The target was a protein of the MazF family toxin-antitoxin system from Weissella confusa.

Target sequence: MKTNEIYGVFVAYADEKGGKRRPVLIQKVVANGVRVFRITSKYAEKSEAIKKSYFEISDWQEVGLQKPSWIDLQHEVVLSRAENFNLIGELSQNDIEALIHFIEQNS

Starting minibinder sequence: SEEEEKEKAYRKFIIIYNILEDIVNPEEKEVMDEYKFLFQNGKGMSVETMKELFKQFIKDFLEKIRKRR

Co-folded model of the target and the binder:
Amino acid sequence: MKTNEIYGVFVAYADEKGGKRRPVLIQKVVANGVRVFRITSKYAEKSEAIKKSYFEISDWQEVGLQKPSWIDLQHEVVLSRAENFNLIGELSQNDIEALIHFIEQNS
Amino acid sequence: SEEEEKEKAYRKFIIIYNILEDIVNPEEKEVMDEYKFLFQNGKGMSVETMKELFKQFIKDFLEKIRKRR
């Protein structure tokens, strides 16, 4: 497990009991867990303010995702290393470069 | 506020730092850590100076990423 890899993992709902499995982007493995960004296919229904922090993954098929997907850069979550992480793939070189540009422009 | 702007600039830097950390070689990592030191200890820096430093950091490392393929 390393930065820029994408895993499937169970993520609890913020305000409710329960949760669901969803893809996450590994940001950093730390002593107390794994810092991740959530990945979602639910883009069109979000407000324009929320969309400003959503980065579109261009090579989502190559990575192994099942649908067009976005990274939610506004919300970072710390997950336990004990969670059941299933490797999906790694961000492409093109998407790494585009992500850096997106972060640079989004201020 | 100015403090909010500085926090945003630092957050952008640290996200990109983490993206690059596992990609760069040891010599590049050393340069990258100099940038991190400046951002962590730059409470006296203006927002404009932090933005200029961030642009230089991006310029220095985007070409390195392109050359890896």

All structures and effects on binding described here came from computation rather than experiment.

The first candidate, F54L, was predicted to strengthen binding. Phe54, in the binder's third helix, had packed against target Glu104, whereas the smaller leucine made no lasting contact. Further along that helix, Ile58 reached target Ile100, and Arg66 gained a salt bridge to target Glu97 and a hydrogen bond to target His101, although Ile65 lost its packing on Glu97. Removing the bulky ring may have let the helix settle more favorably. This candidate became the baseline.

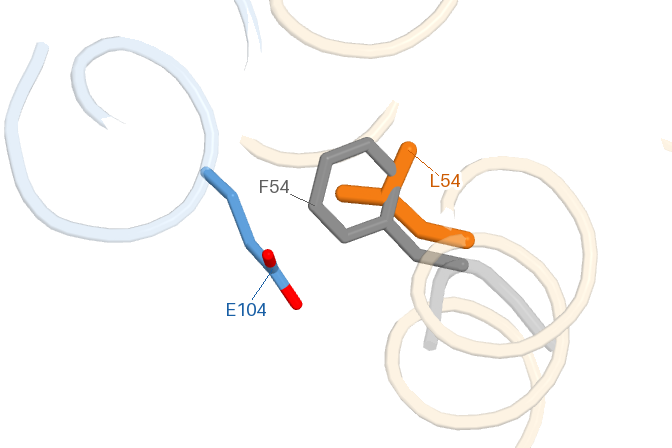
F54L beside target Glu104, with the old side chain in gray, the new one in orange and target residues in blue. Throughout, dashed lines are the polar contacts of just the one model drawn; the discussion ignores those that don't recur across predictions.

R69Q, at the binder's C-terminus, was predicted to be neutral. Arg69 had no steady partner in this baseline, and the glutamine packed against target Gln93. A small contact from a presumably mobile chain end seemed to count for little, so the edit was not kept.

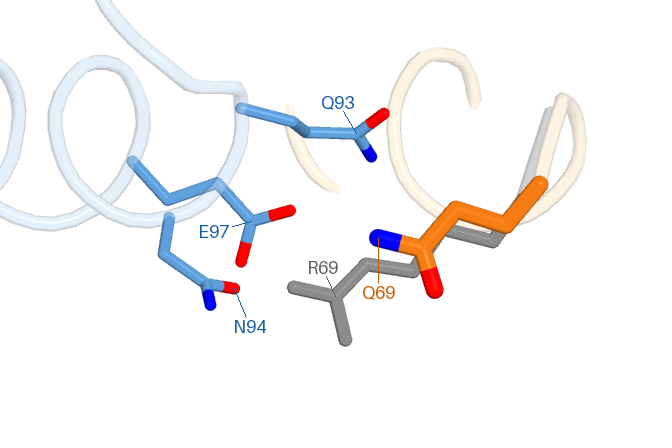
R69Q with target Gln93, Asn94 and Glu97.

With R66N, predicted affinity stayed about level. The short, uncharged asparagine gave up the arginine's bonds to target Glu97 and His101 and only grazed Gln93 and Glu97, while binder Arg69 picked up packing on Gln93. The salt bridge appeared dispensable, as surface ion pairs competing with water often are. The baseline stood.

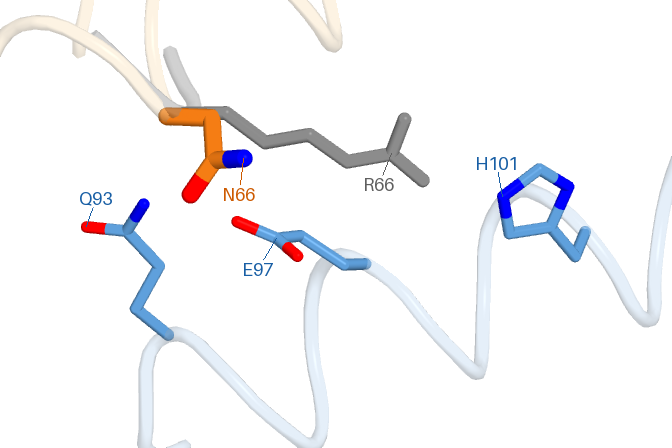
R66N with target Gln93, Glu97 and His101.

I58V raised predicted affinity. Valine, one carbon smaller, kept the third helix's packing on target Ile100 and Glu104. Binder Ile16 and Leu54 now also packed on Glu104, and Ile65 regained target Glu97, though Arg66 lost its hydrogen bond to target His101. Trimming this side chain plausibly let its neighbors approach the target helix more closely. The edit joined F54L in the baseline.

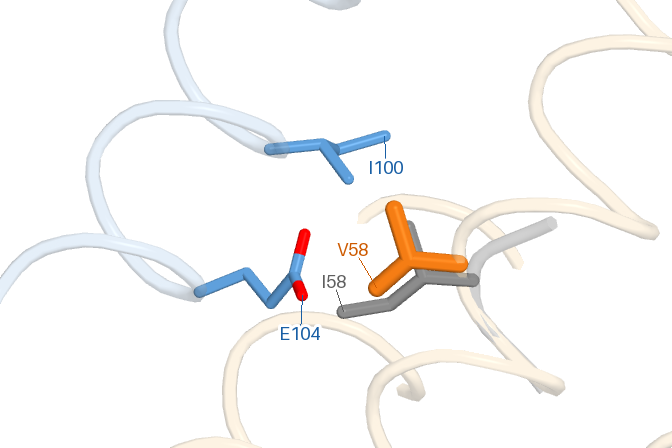
I58V with target Ile100 and Glu104.

I16A was predicted to be deleterious. From the binder's first helix, Ile16 had covered target Ile100, Ile103 and Glu104, and alanine held on to none of them. Binder Lys55 gained packing on Glu104, while Asp22 lost a hydrogen bond to the backbone of target Thr3. A methyl group was probably too small to cover this largely hydrophobic patch, and Ile16 was retained.

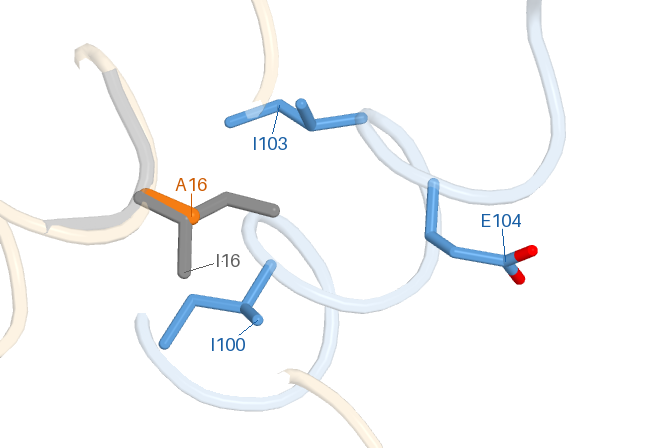
I16A with target Ile100, Ile103 and Glu104.

For K12A+V58L, predicted affinity fell sharply. Binder Lys12 had packed on target Ile103 and hydrogen-bonded to the backbone of Glu104 and Asn106, a job suited to its long stem and terminal amine. Alanine merely brushed Ile103 and Ser107. Leu58 kept the valine's partners, but binder Ile16 lost target Glu104 and binder Leu62 lost target Glu97. Either the missing lysine or renewed bulk at position 58 could have been responsible, and both edits were discarded.

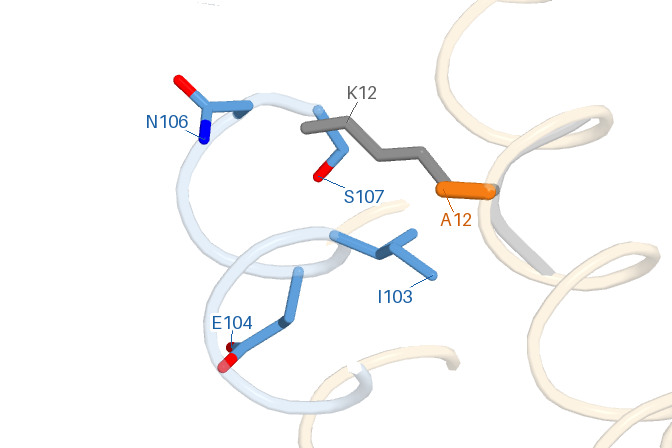
K12A with target Ile103, Glu104, Asn106 and Ser107.

M45L left predicted binding essentially unchanged. The position lay in a binder loop, where neither methionine nor leucine made steady contact with the target. The edit was not adopted.

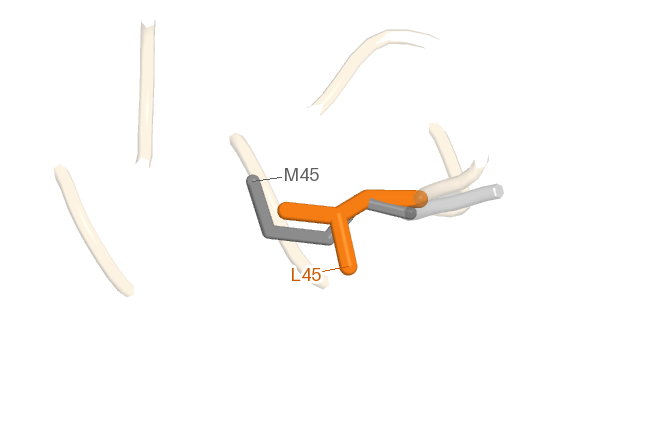
M45L, with no target residue near enough to be drawn.

I19D was predicted to weaken binding severely. In the first helix, Ile19 had packed on target Leu99 and Ile100 while its backbone hydrogen-bonded to target Asn4. With aspartate, the binder could no longer be placed reliably on the target, so no new contacts could be read. Burying a charge against nonpolar side chains is costly, which likely explained the result. Isoleucine stayed.

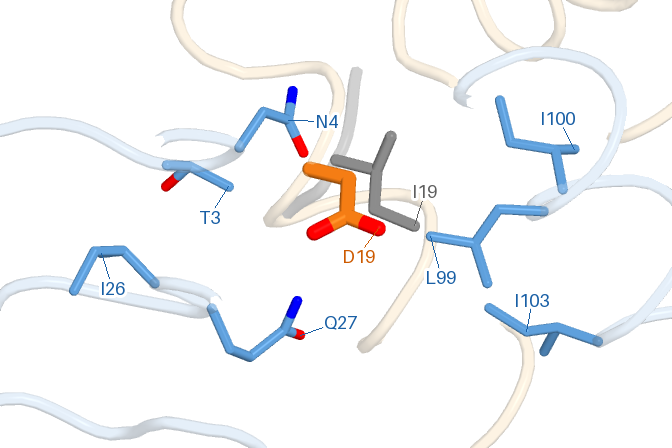
I19D laid onto the baseline's pose, with target residues including Asn4, Leu99 and Ile100.

The edit I15L had a neutral predicted effect. Like isoleucine, leucine packed from the first helix onto target Phe37 and Ile103, and it added packing and a backbone hydrogen bond with target Gln27. This hydrophobic site seemed to accept either shape, and the baseline kept Ile15.

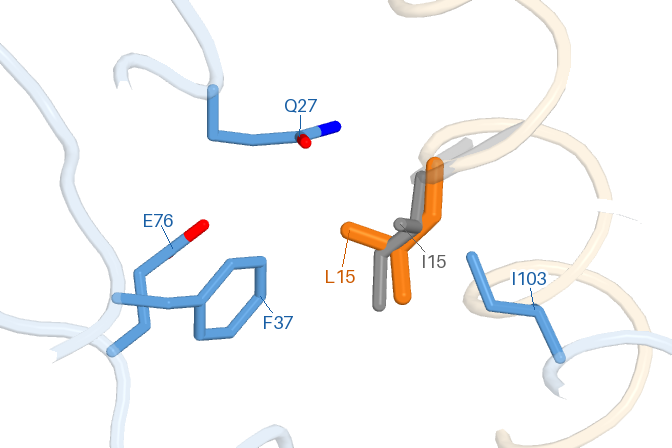
I15L with target Gln27, Phe37, Glu76 and Ile103.

D22P+R66H was predicted to be beneficial. In the first helix, proline gave up the hydrogen bonds that Asp22 had made to target Thr3 and only skimmed Thr3 and Asn4. In the third, histidine still packed on target Glu97 but replaced the salt bridge with a hydrogen bond. These contacts did not explain the gain, and neither edit was tested alone. Both entered the baseline.

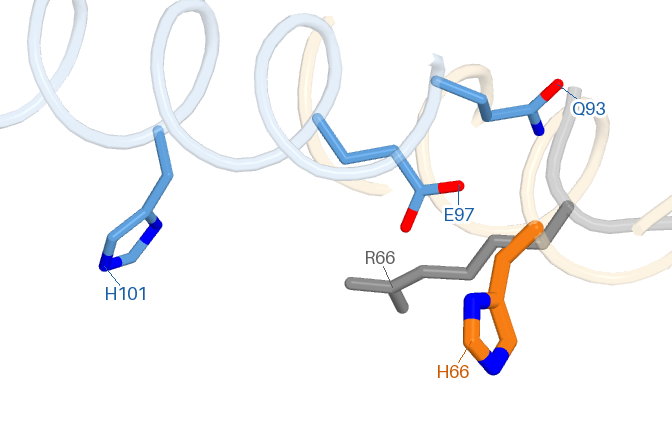
R66H with target Gln93, Glu97 and His101.

I14E made no appreciable difference to predicted affinity. Ile14, in the first helix, had scarcely reached target Gln27, whereas glutamate formed a salt bridge with target Arg35. Meanwhile binder Arg11 lost its hydrogen bond to the backbone of target Leu73. One polar contact may simply have offset the other, and the edit was set aside.

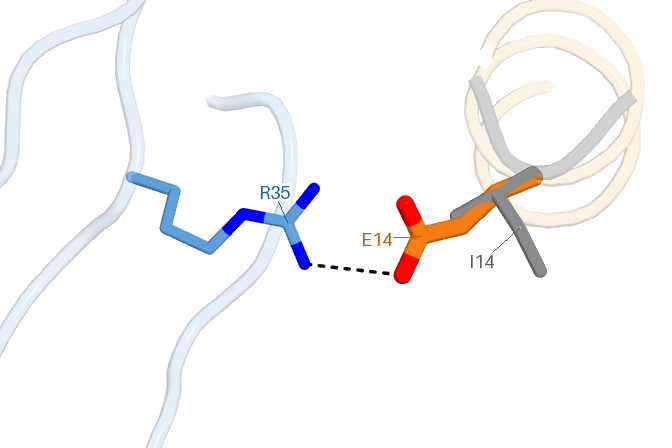
I14E with target Arg35.

M45L, tried on the updated baseline, was again predicted to be neutral. The loop residue still had no stable partner on the target, and methionine remained.

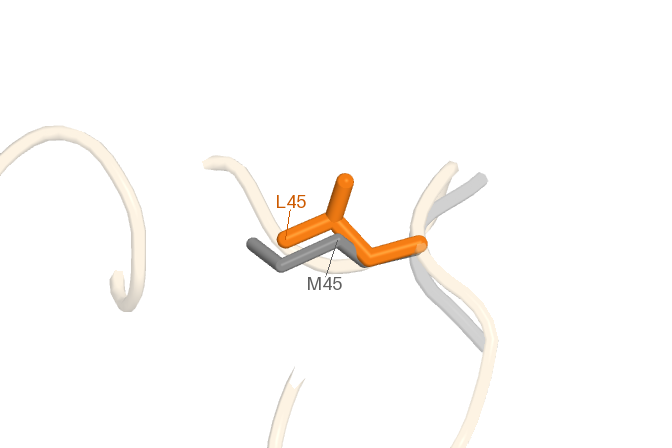
M45L, with no target residue in range to be shown.

With K8L, predicted binding held steady. Lys8, early in the first helix, had made no persistent contact, while leucine packed on Ser107 at the target's C-terminus. A small polar residue offers little hydrophobic surface to bury, which may be why the contact brought no benefit. The baseline was unchanged.

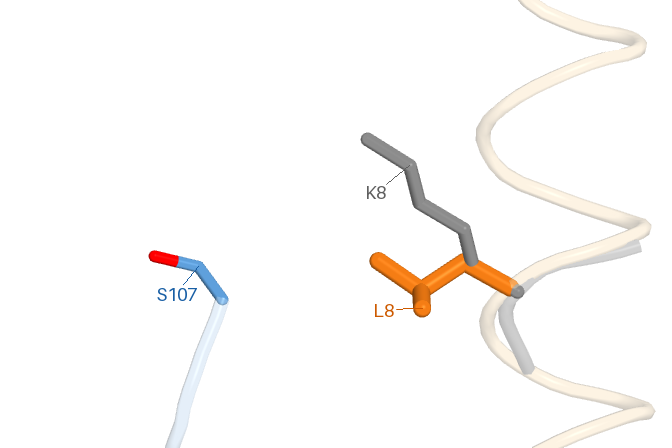
K8L with target Ser107.

R11Y+I19Y was predicted to be strongly deleterious. Binder Tyr11 exchanged the arginine's hydrogen bond to the backbone of target Leu73 for packing and a hydrogen bond with Glu76. Tyr19 kept the isoleucine's contacts, also packed on target Thr3, Asn4, Leu25, Gln27 and Phe37, and hydrogen-bonded to the backbone of Ile26. Binder Leu62 gained target His101, while His66 lost its packing on target Glu97. The large ring may have crowded its site despite the added contacts, but the change at position 11 could also have contributed. Neither edit was kept.

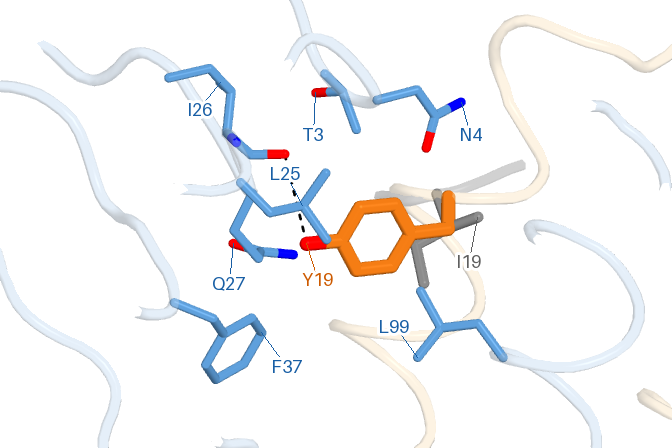
I19Y with target Thr3, Asn4, Leu25, Ile26, Gln27, Phe37 and Leu99.

L38K+M45L neither raised nor lowered predicted affinity to any clear degree. Position 38, in the binder's second helix, and loop position 45 lacked steady target contacts before and after. Binder Ile16 lost its packing on target Glu104 at no evident cost, and the pair was dropped.

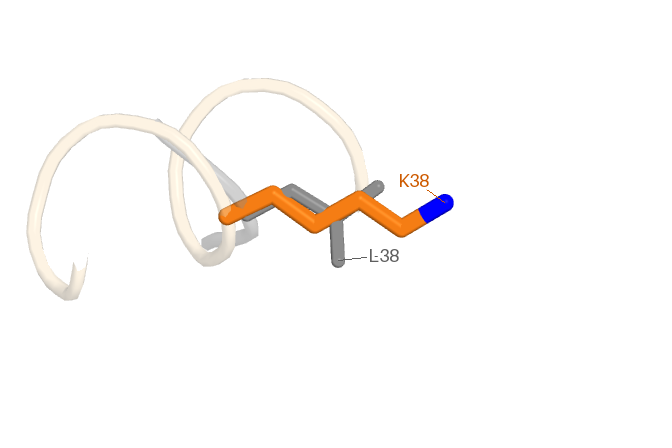
L38K, with no target residue close enough to appear.

I14E+R69Q was predicted to be neutral. Binder Glu14 again paired with target Arg35. Binder Arg11 lost target Leu73 and formed a salt bridge with Glu76, but also sat near the like charge of Arg35. In this baseline, Arg69 had packed on target Gln93, hydrogen-bonded to Asn94 and formed a salt bridge with Glu97. Glutamine kept the packing and hydrogen-bonded to Glu97 instead. These polar exchanges seemed to balance, and the baseline stood.

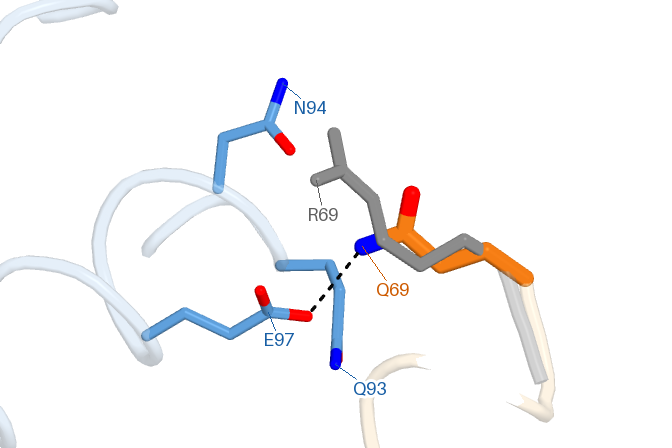
R69Q with target Gln93, Asn94 and Glu97.

For E4G+I14E, predicted affinity was much the same. Neither glutamate nor glycine at binder position 4 engaged the target steadily. Glu14 once more gained target Arg35 as binder Arg11 lost target Leu73, repeating the earlier trade. The edits were not carried forward.

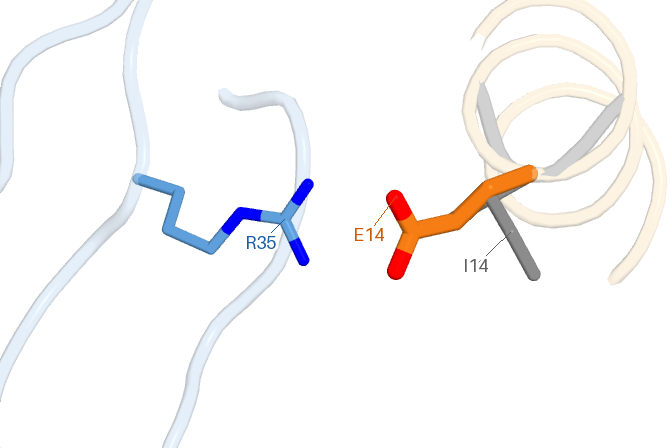
I14E beside target Arg35.

K43G+R69Q produced no clear shift in predicted binding. Binder loop position 43 had no steady target contact with either residue. Gln69 again packed on target Gln93 and hydrogen-bonded to Glu97, suggesting that the arginine's charge was not essential. The baseline was retained.

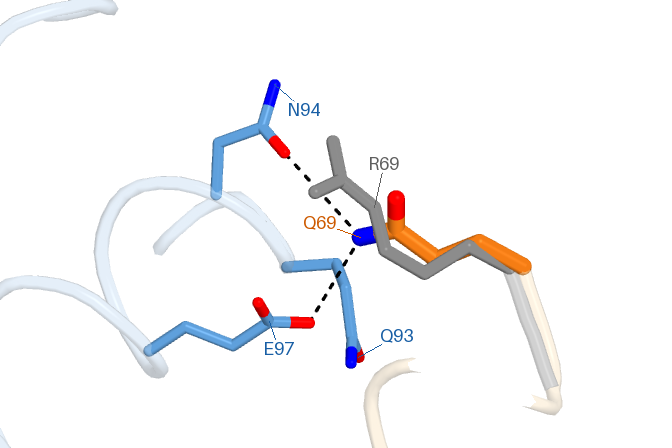
R69Q alongside target Gln93, Asn94 and Glu97.

The best design therefore carried D22P+F54L+I58V+R66H. It was predicted to bind far more strongly than the starting minibinder, and its interface was modelled with confidence.

Final sequence: SEEEEKEKAYRKFIIIYNILEPIVNPEEKEVMDEYKFLFQNGKGMSVETMKELLKQFVKDFLEKIHKRR

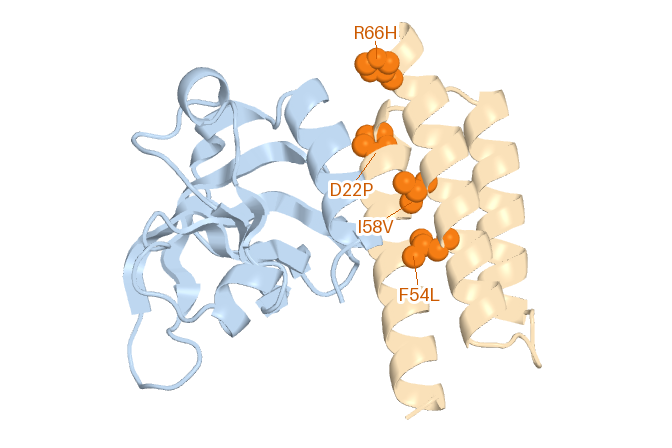
The final complex, with the target in pale blue, the binder in pale orange and side chains that differ from the start as orange spheres.

Overall, the predictions favored a binder that laid its first and third helices against the target helix running from Gln93 to Glu104. In the first helix, Ile15, Ile16, Ile19, Leu20 and Ile23 covered a hydrophobic surface formed by target Phe37, Ile96, Leu99, Ile100 and Ile103. Medium-sized aliphatic side chains suited this surface, with leucine also acceptable at position 15. Binder Lys12 reached the target backbone at Glu104 and Asn106 and seemed worth preserving, while Asn18 and Glu21 met target Lys28, though those two were never varied. In the third helix, the predictions preferred leucine over phenylalanine at 54 and valine over isoleucine at 58, beside target Glu104, with Leu62 and Ile65 continuing the packing toward target Glu97. Pro22 and His66 were favored as a pair.

The clearest things to avoid were alanine at binder position 16 and aspartate at 19, along with the combinations K12A+V58L and R11Y+I19Y. Adding a salt bridge to target Arg35 or editing residues away from the interface brought no predicted gain, and salt bridges to target Glu97 appeared optional. A close hydrophobic fit around target Ile100 and Ile103 seemed to matter more than extra contacts at the edges.